The site on this target, a probable glycine cleavage system H protein, mixes greasy side chains with exposed carboxylates and backbone polar groups. A nanobody (VHH) has to cover the nonpolar surface while finding partners for the polar atoms it takes away from water. All structures and outcomes here were computed rather than measured, so statements about binding are predictions based on a modelled interface.

Target sequence: MKVKDYDVPEDLLYTKDHEWVRLEAEEAVVGITHYAAEMLHDVVFVTLPSLGAKVEAGKAVANVESVKSVSDVFSPLSGVVTSVNQELTQHPELINQDPYGRGWFFRAKLTSLEAERGGLMDPSSYAKLLEELVAQEG

Starting nanobody: QVQLQESGGGLVQPGGSLRLSCAASGSSFGLYKMGWYRQAPGKQRELVAAITPSGSTDYADSVKGRFTISRDNAKNTVYLQMNSLKPEDTAVYYCTAVRLFSGEKYWGQGTQVTVSS

Here is the predicted structure of the unmutated complex.
């Protein structure tokens, strides 16, 4: 689905902070949305979590630097990091070019999914949030 | 545009408490990262606390465990509960609103907090 020019894949979950989650059994893949990437403009640097790091829902887990701004990225769910996208070290622009594919940040084995899943937004709820933001932008 | 109005500052003794409030108007408050900065005389303005639309928080090391940021999206208001106040907390406190990822930032007028005997 789309809101204006912003893609909202229907197979993902979202946060109000513009993170996306792809659930894969007891693991999740995490990144930032197309909207977030557009607001950043050209991404030039990303700090990713370490393998084996414990991440907690709502705590900063990564950092994105662009020509325009520097932003923390918060973990949508609690877990332990099992993989990080090392392509972003040399090619942070993949976040802009392919935010839902090659622009992924990290994968984690989830520790509290049942307790935390209800805090995530489905695609239609995230799309409504984007409609409100786009309306403010004129 | 977002307009921000702080209140709740004042004079308090060391060890005391204050609660700052910041009322926002002019747009959808719930979609902004809200925060508090402070500036003491002769010092640079520094981040004190921030809270995202989802409720994720961040604090300066100097205030962790003593200050709590919270938000009430229905009232378009962000709060800073300040406990165990010290003389070094004396500053003008500014409310901020930041559009996520774009970094566009709005500032309030500031409210004075003075911690003194």
């Amino acid at each position: 689905m789309k809101v204006k020019d912003y893609d909202v894949p229907e197979d993902l979950l979202y946060t109000k902070d513009h993170e996306w989650v792809r659930l894969e059994a007891e693991e999740a893949v995490v990144g930032i949305t197309h909207y977030a990437a557009e607001m950043l403009h050209d991404v030039v640097f990303v700090t990713l979590p370490s393998l084996g790091a414990k991440v907690e829902a709502g705590k900063a887990v990564a950092n994105v630097e662009s020509v325009k701004s520097v932003s923390d990225v918060f973990s949508p769910l609690s877990g332990v990091v099992t993989s990080v996208n090392q392509e972003l070290t040399q090619h942070p622009e993949l976040i802009n070019q392919d935010p839902y594919g090659r622009g992924w940040f990290f994968r984690a084995k989830l520790t509290s999914l049942e307790a935390e899943r209800g805090g995530l937004m489905d695609p239609s709820s995230y799309a409504k949030l984007l409609e409100e933001l786009v309306a403010q932008e004129g | 545009q977002v307009q921000l109005q702080e209140s709740g500052g004042g004079l308090v003794q060391p060890g005391g408490s204050l609660r700052l409030s910041c009322a926002a108007s002019g747009s959808s408050f719930g979609l902004y990262k809200m925060g508090w900065y402070r500036q003491a005389p002769g010092k640079q303005r520094e981040l004190v606390a921030a809270i995202t639309p989802s409720g994720s928080t961040d604090y300066a090391d100097s205030v962790k465990g003593r200050f709590t940021i919270s938000r009430d999206n229905a009232k378009n208001t962000v709060y800073l509960q300040m406990n165990s106040l010290k003389p070094e907390d004396t500053a003008v406190y500014y409310c901020t609103a930041v559009r996520l990822f774009s970094g566009e930032k709005y500032w309030g007028q500031g409210t004075q907090v003075t911690v003194s005997s």

Residues are numbered sequentially along each chain, not by an antibody scheme. At the start, the binder's CDR1 lay against the target's C-terminal helix, and CDR2 gathered around target Asp17. CDR3 reached Glu137 and a largely nonpolar patch around Ala36 and Leu40. Each variant was made from the best design so far, the parent, and compared with it.

## Variant 1

S54W was predicted to destabilize the complex severely. In the parent, Ser54 of CDR2 hydrogen-bonded to target Asp17 through both its side chain and its backbone. The variant could not be placed reliably on the target, so its contacts are unknown. A bulky indole probably fitted poorly where a small polar group had met the carboxylate. The starting design remained the parent.

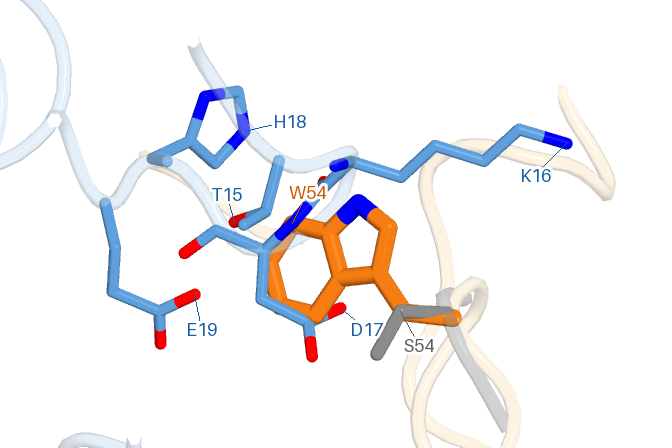
S54W laid onto the parent's pose near target Lys16, Asp17 and His18, with the old side chain gray, the new one orange and target residues blue. The close-ups each come from a single predicted structure, whose polar contacts are dashed; the description keeps to bonds found in a majority of the models.

## Variant 2

With T52F/S102T, the modelled interface deteriorated sharply, and neither change was kept. Thr52 in CDR2 had hydrogen-bonded to target Asp17 while resting against that residue and Phe74. Ser102 in CDR3 had touched target Met39. Phenylalanine cannot replace a hydroxyl's hydrogen bond, and threonine adds a branch close to the backbone. No dependable binding mode emerged, and either change could have been responsible.

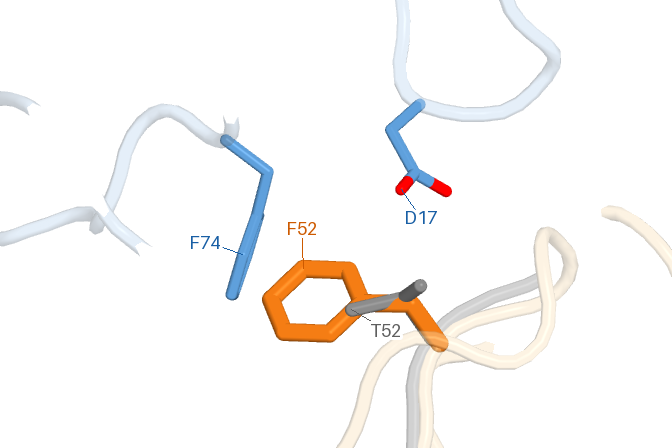
T52F superimposed on the parent's pose beside target Asp17 and Phe74.

## Variant 3

S28R/L100F was expected to reduce affinity greatly and was dropped. Ser28 in CDR1 had formed hydrogen bonds with target Glu132 and Gln136, while Leu100 in CDR3 lay against Asp17 and His18. Arginine might seem a natural partner for a nearby glutamate, but the variant's position on the target was too uncertain to show any such pairing. Both substitutions added bulk at existing contacts, so crowding was a possible cause.

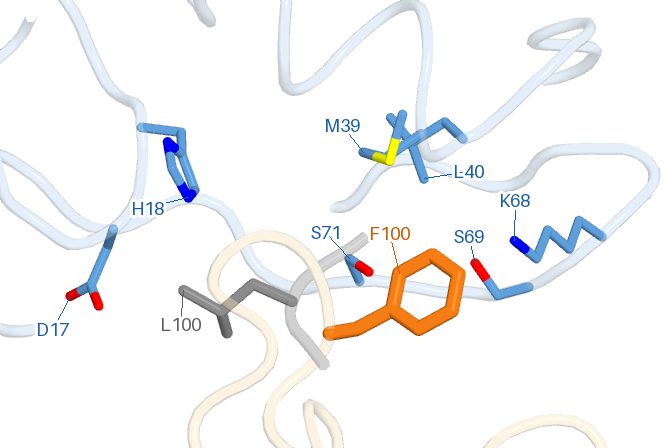
L100F with nearby target residues, including Asp17, His18 and Met39.

## Variant 4

Y32V/P53N was predicted to be highly damaging, leaving the parent unchanged. Tyr32 in CDR1 had only grazed target Gln136, and Pro53 in CDR2 had leaned on Lys16. These modest contacts hardly explained why the model no longer settled on an arrangement. Removing proline's backbone constraint or tyrosine's ring may have altered the shape of the binding loops.

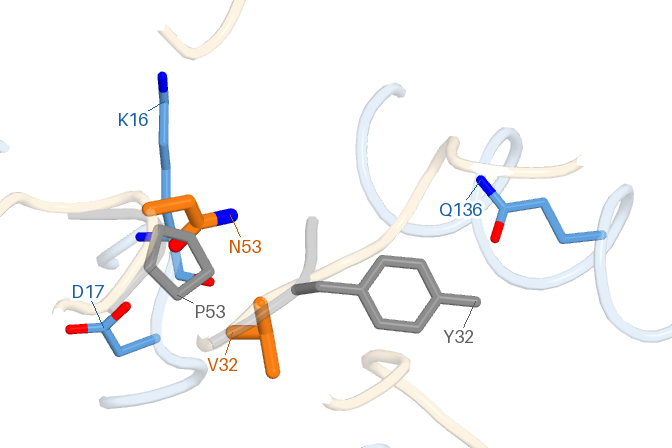
Y32V/P53N overlaid on the parent's pose, with target Lys16, Asp17 and Gln136.

## Variant 5

The single change T52Y made the modelled interface much worse and was set aside. Tyrosine still lay against target Asp17 and Phe74, but lacked threonine's hydrogen bond to Asp17. The binder also lost the packing of Pro53 against target Lys16 and of Ser28 against Glu132. Tyrosine carries its hydroxyl much farther from the backbone, which probably put it out of position while the ring disturbed the wider fit.

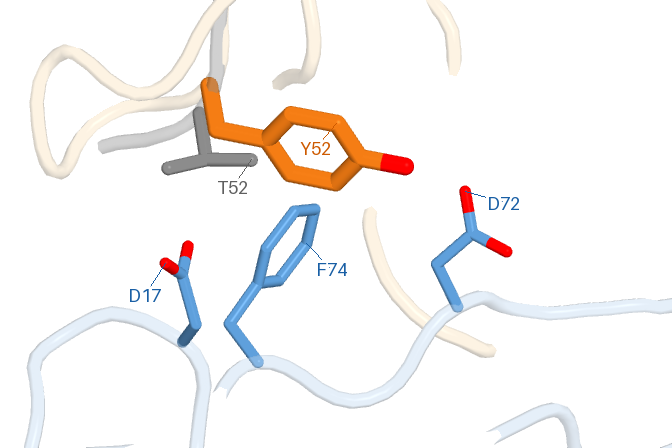
T52Y beside target Asp17, Asp72 and Phe74.

## Variant 6

A large loss of affinity was predicted for S27D/D58S/L100K/S102I, which was discarded. Ser27 in CDR1 had only brushed target Gln136, and Asp58 in CDR2 had sat near the like charge of target Asp72. Serine at 58 should have removed that repulsion. The variant, however, also put a charge in place of Leu100, against target Asp17 and His18, and enlarged Ser102 beside Met39. Without a credible pose, any benefit from one change could not be separated from harm done by the others.

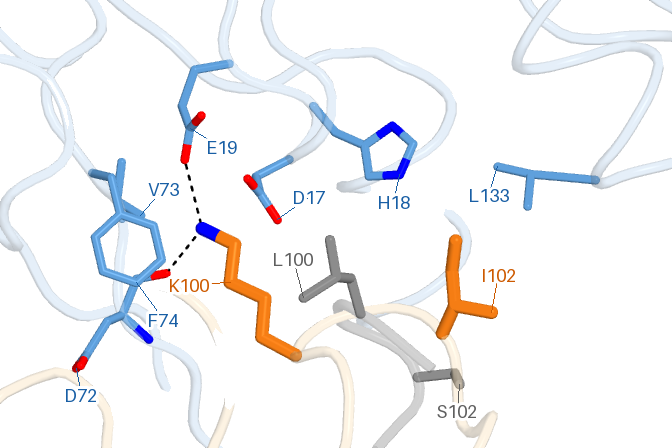
L100K and S102I, with target residues including Asp17, His18 and Phe74.

## Variant 7

S54N/R99K was expected to enhance affinity and became the new parent. Asn54 kept the backbone hydrogen bond to target Asp17 but gave up serine's side-chain bond to it. Instead it bonded to the backbone of Lys16 and packed against both residues. In CDR3, Lys99 preserved arginine's salt bridge with target Glu137 and now also lay against that glutamate, although the hydrogen bond to Gln136 disappeared. Both replacements retained the chemical character of their positions, and this comparison alone could not divide the credit.

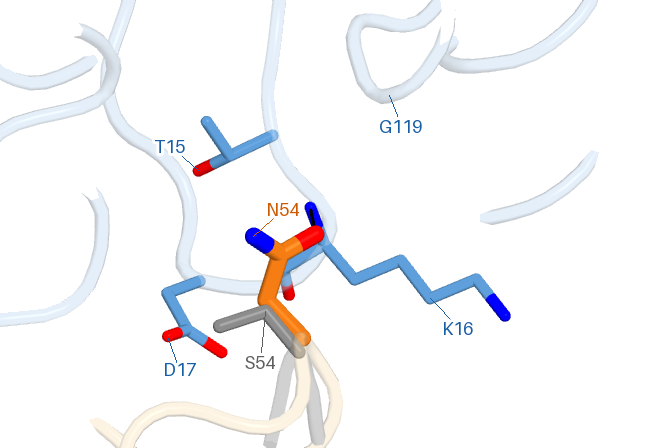
S54N next to target Thr15, Lys16 and Asp17.

## Variant 8

F101L was predicted to be very damaging and was not retained. Phe101 in CDR3 had covered target His18, Ile32, Ala36, Leu40 and Ser71, with its backbone hydrogen-bonded to Ser69. Leucine is also hydrophobic, yet this change alone left the binder without a well-defined pose. The patch appeared to need the reach and broad, flat face of an aromatic ring.

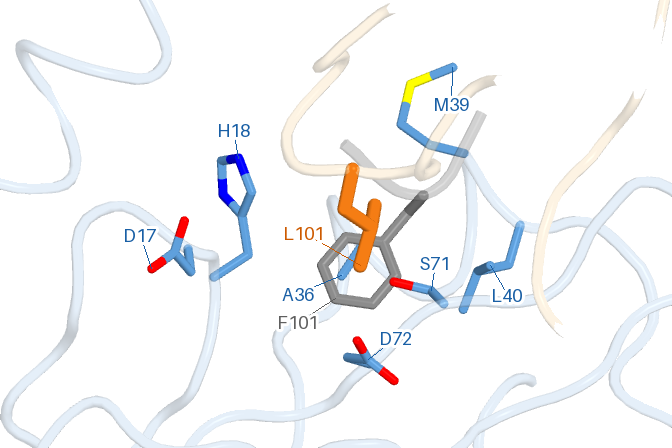
F101L among target His18, Ala36, Met39, Leu40 and Ser71.

## Variant 9

The modelled interface deteriorated heavily with S27K/L31F/L100Y/G103W, and the parent stood. Leu31 in CDR1 had packed against target Leu129, Glu132 and Leu133, and Leu100 against Asp17 and His18. Ser27 and CDR3's Gly103 had been at the margins, near target Gln136 and Ser69 respectively. Every replacement was larger, and losing glycine may also have restricted CDR3. The predicted placement was too doubtful to identify a culprit.

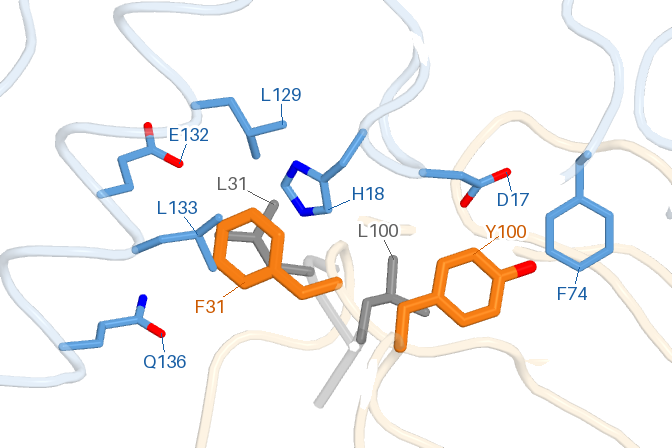
L31F and L100Y, with target Asp17, His18, Leu129, Glu132 and Leu133.

## Variant 10

The reversion N54S was predicted to be tolerated, with essentially no change, and the parent kept Asn54. Serine regained its side-chain hydrogen bond to target Asp17 and lost asparagine's contacts with Lys16. Elsewhere, binder Ser28 gained packing against target Gln136, while Thr52 stopped packing against Asp17. The two small polar residues thus seemed interchangeable at 54. Because this variant differed from the starting design only by R99K, it suggested that lysine had supplied most of the earlier predicted gain.

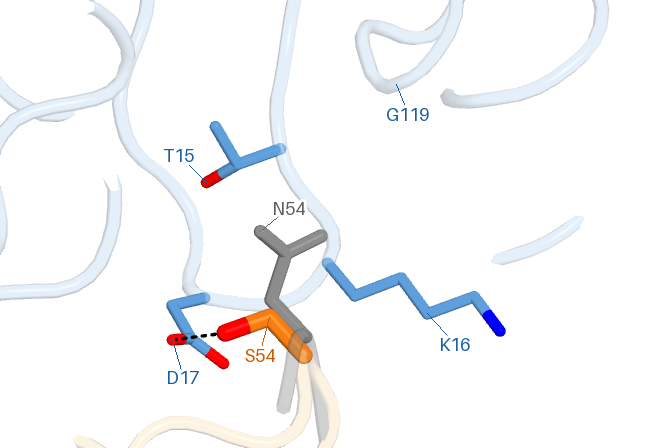
N54S near target Thr15, Lys16 and Asp17.

## Variant 11

L31A/F101L was predicted to destabilize the complex greatly and went no further. Alanine shortened the side chain that had met target Leu129, Glu132 and Leu133, while leucine again removed the ring from the Ala36 and Leu40 patch. The model offered no trustworthy arrangement. Since F101L had done the same alone, this result said little about position 31.

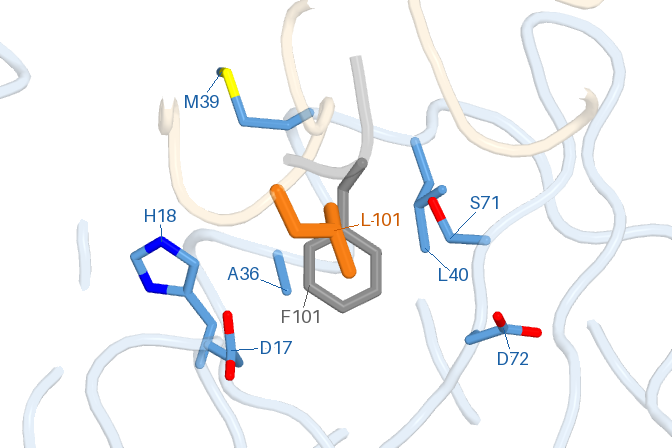
F101L with surrounding target residues, including His18, Ala36 and Leu40.

## Variant 12

For T52S, the expected reduction in affinity was large, so threonine stayed. Serine kept a hydroxyl but made no consistent contact with the target, losing the hold on both Asp17 and Phe74. Binder Asn54 gained a side-chain hydrogen bond to Asp17, but lost its backbone bond to that residue and its contacts with Lys16. Threonine's methyl group probably both provided packing and oriented the hydroxyl. Together with the aromatic replacements, this pointed to a position demanding a precise size and shape.

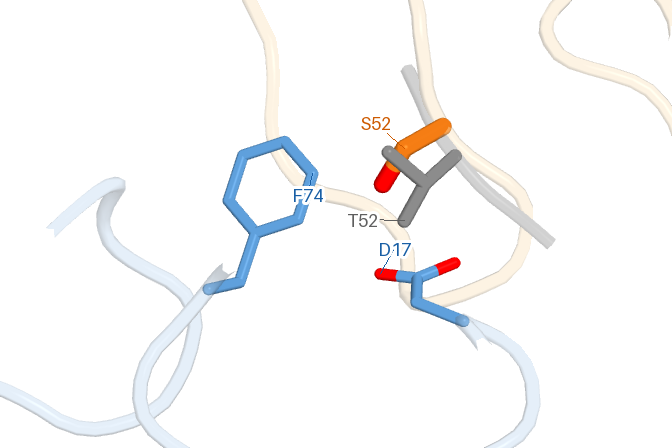
T52S beside target Asp17 and Phe74.

## Variant 13

F101L/S102G was predicted to be severely damaging and was also left behind. Besides removing the ring at 101, it deleted the small side chain that had touched target Met39. Any extra flexibility from glycine did not restore a convincing pose. The leucine was enough to account for the result, leaving glycine's own effect unknown.

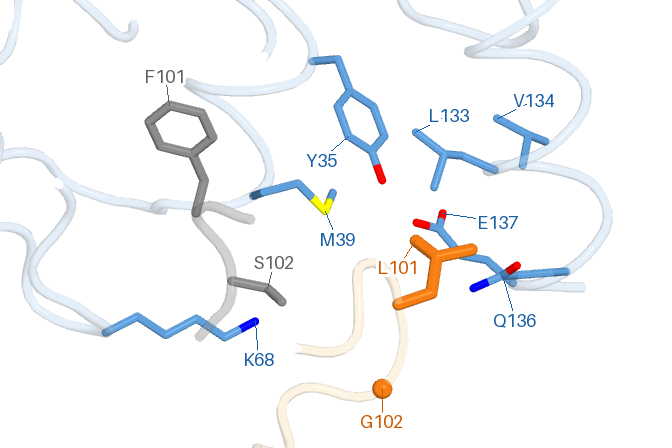
F101L/S102G laid onto the parent's pose, with target residues including Tyr35, Met39 and Lys68.

## Variant 14

F101Y was predicted to stabilize the complex and was carried forward. Tyrosine preserved the packing against target His18, Ile32, Ala36, Leu40 and Ser71, along with the backbone hydrogen bond to Ser69. That agreed with the apparent need for an aromatic ring. The contacts did not explain the gain, however: the added hydroxyl showed no new hydrogen bond, and binder Ser28 lost its bond to target Gln136.

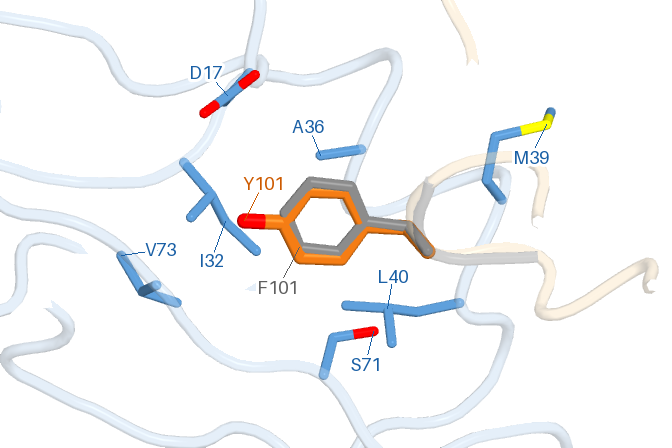
F101Y among target Ile32, Ala36, Met39, Leu40 and Ser71.

## Variant 15

The modelled interface improved with S27I/S56N/E104D/K105E, and all four changes were kept. In CDR2, Asn56 exchanged serine's hydrogen bond to the backbone of target Gly58 for one to Asp17, while still packing against Gly58 and Phe74. Ile27 in CDR1 and Glu105 in CDR3 made no lasting target contact, and Asp104 only skimmed target Lys68.

Unchanged binder residues also shifted their contacts. Ser28 hydrogen-bonded to target Gln136 and the backbone of Leu133, Leu31 traded Leu129 and Glu132 for Tyr35, and Asp58 no longer sat close to target Asp72. The new bond to Asp17 and the eased repulsion were plausible contributors, but no change was tested separately.

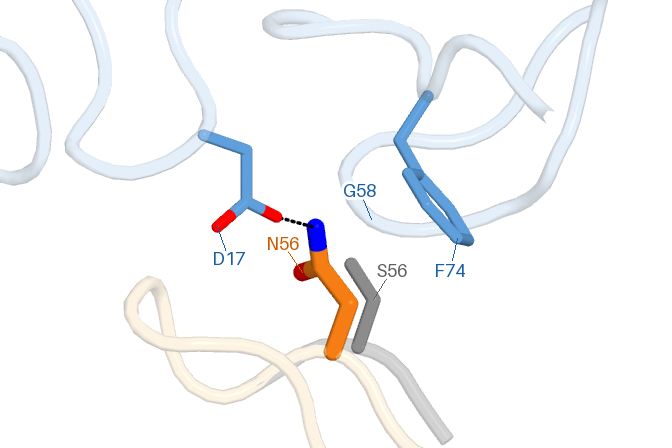
S56N with target Asp17, Gly58 and Phe74.

## The resulting design

Variant 15 was the best overall, carrying S27I/S54N/S56N/R99K/F101Y/E104D/K105E. Its interface was modelled with confidence, and its predicted binding was far better than that of the starting design.

Final nanobody: QVQLQESGGGLVQPGGSLRLSCAASGISFGLYKMGWYRQAPGKQRELVAAITPNGNTDYADSVKGRFTISRDNAKNTVYLQMNSLKPEDTAVYYCTAVKLYSGDEYWGQGTQVTVSS

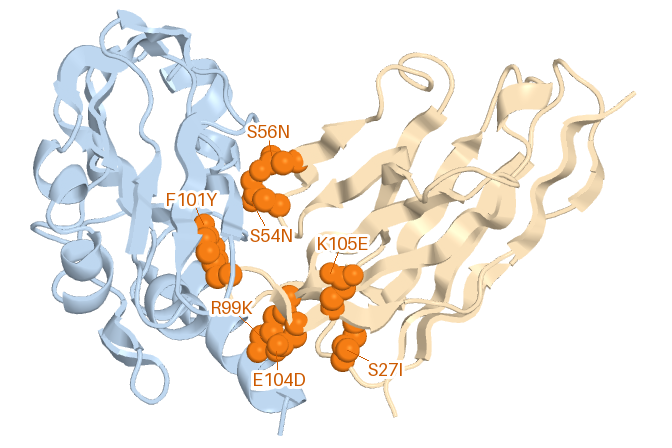
The final complex, with the target pale blue, the binder pale orange and side chains that differ from the start shown as orange spheres.

## What the target wanted

The predictions favored an aromatic ring at binder position 101, preferably tyrosine, which finally covered target Ile32, Ala36, Met39, Leu40 and Ser71. Around target Asp17 they favored compact hydrogen-bonding side chains: threonine at 52, which also met Phe74, and serine or asparagine at 54. Asparagine at 56 joined this network, though its individual value was untested. At 99, a positive charge paired with target Glu137, with lysine apparently preferred to arginine.

Binder Ser28 and Leu31 held the C-terminal helix, Pro53 met target Lys16, Leu100 covered Asp17 and His18, and Ser102 touched Met39. These were changed only in combinations, all predicted to be damaging, so keeping them was the cautious choice rather than a demonstrated requirement. The clearest things to avoid, by these predictions, were leucine at 101, large rings at 52 or 54, and the loss of threonine's methyl group at 52.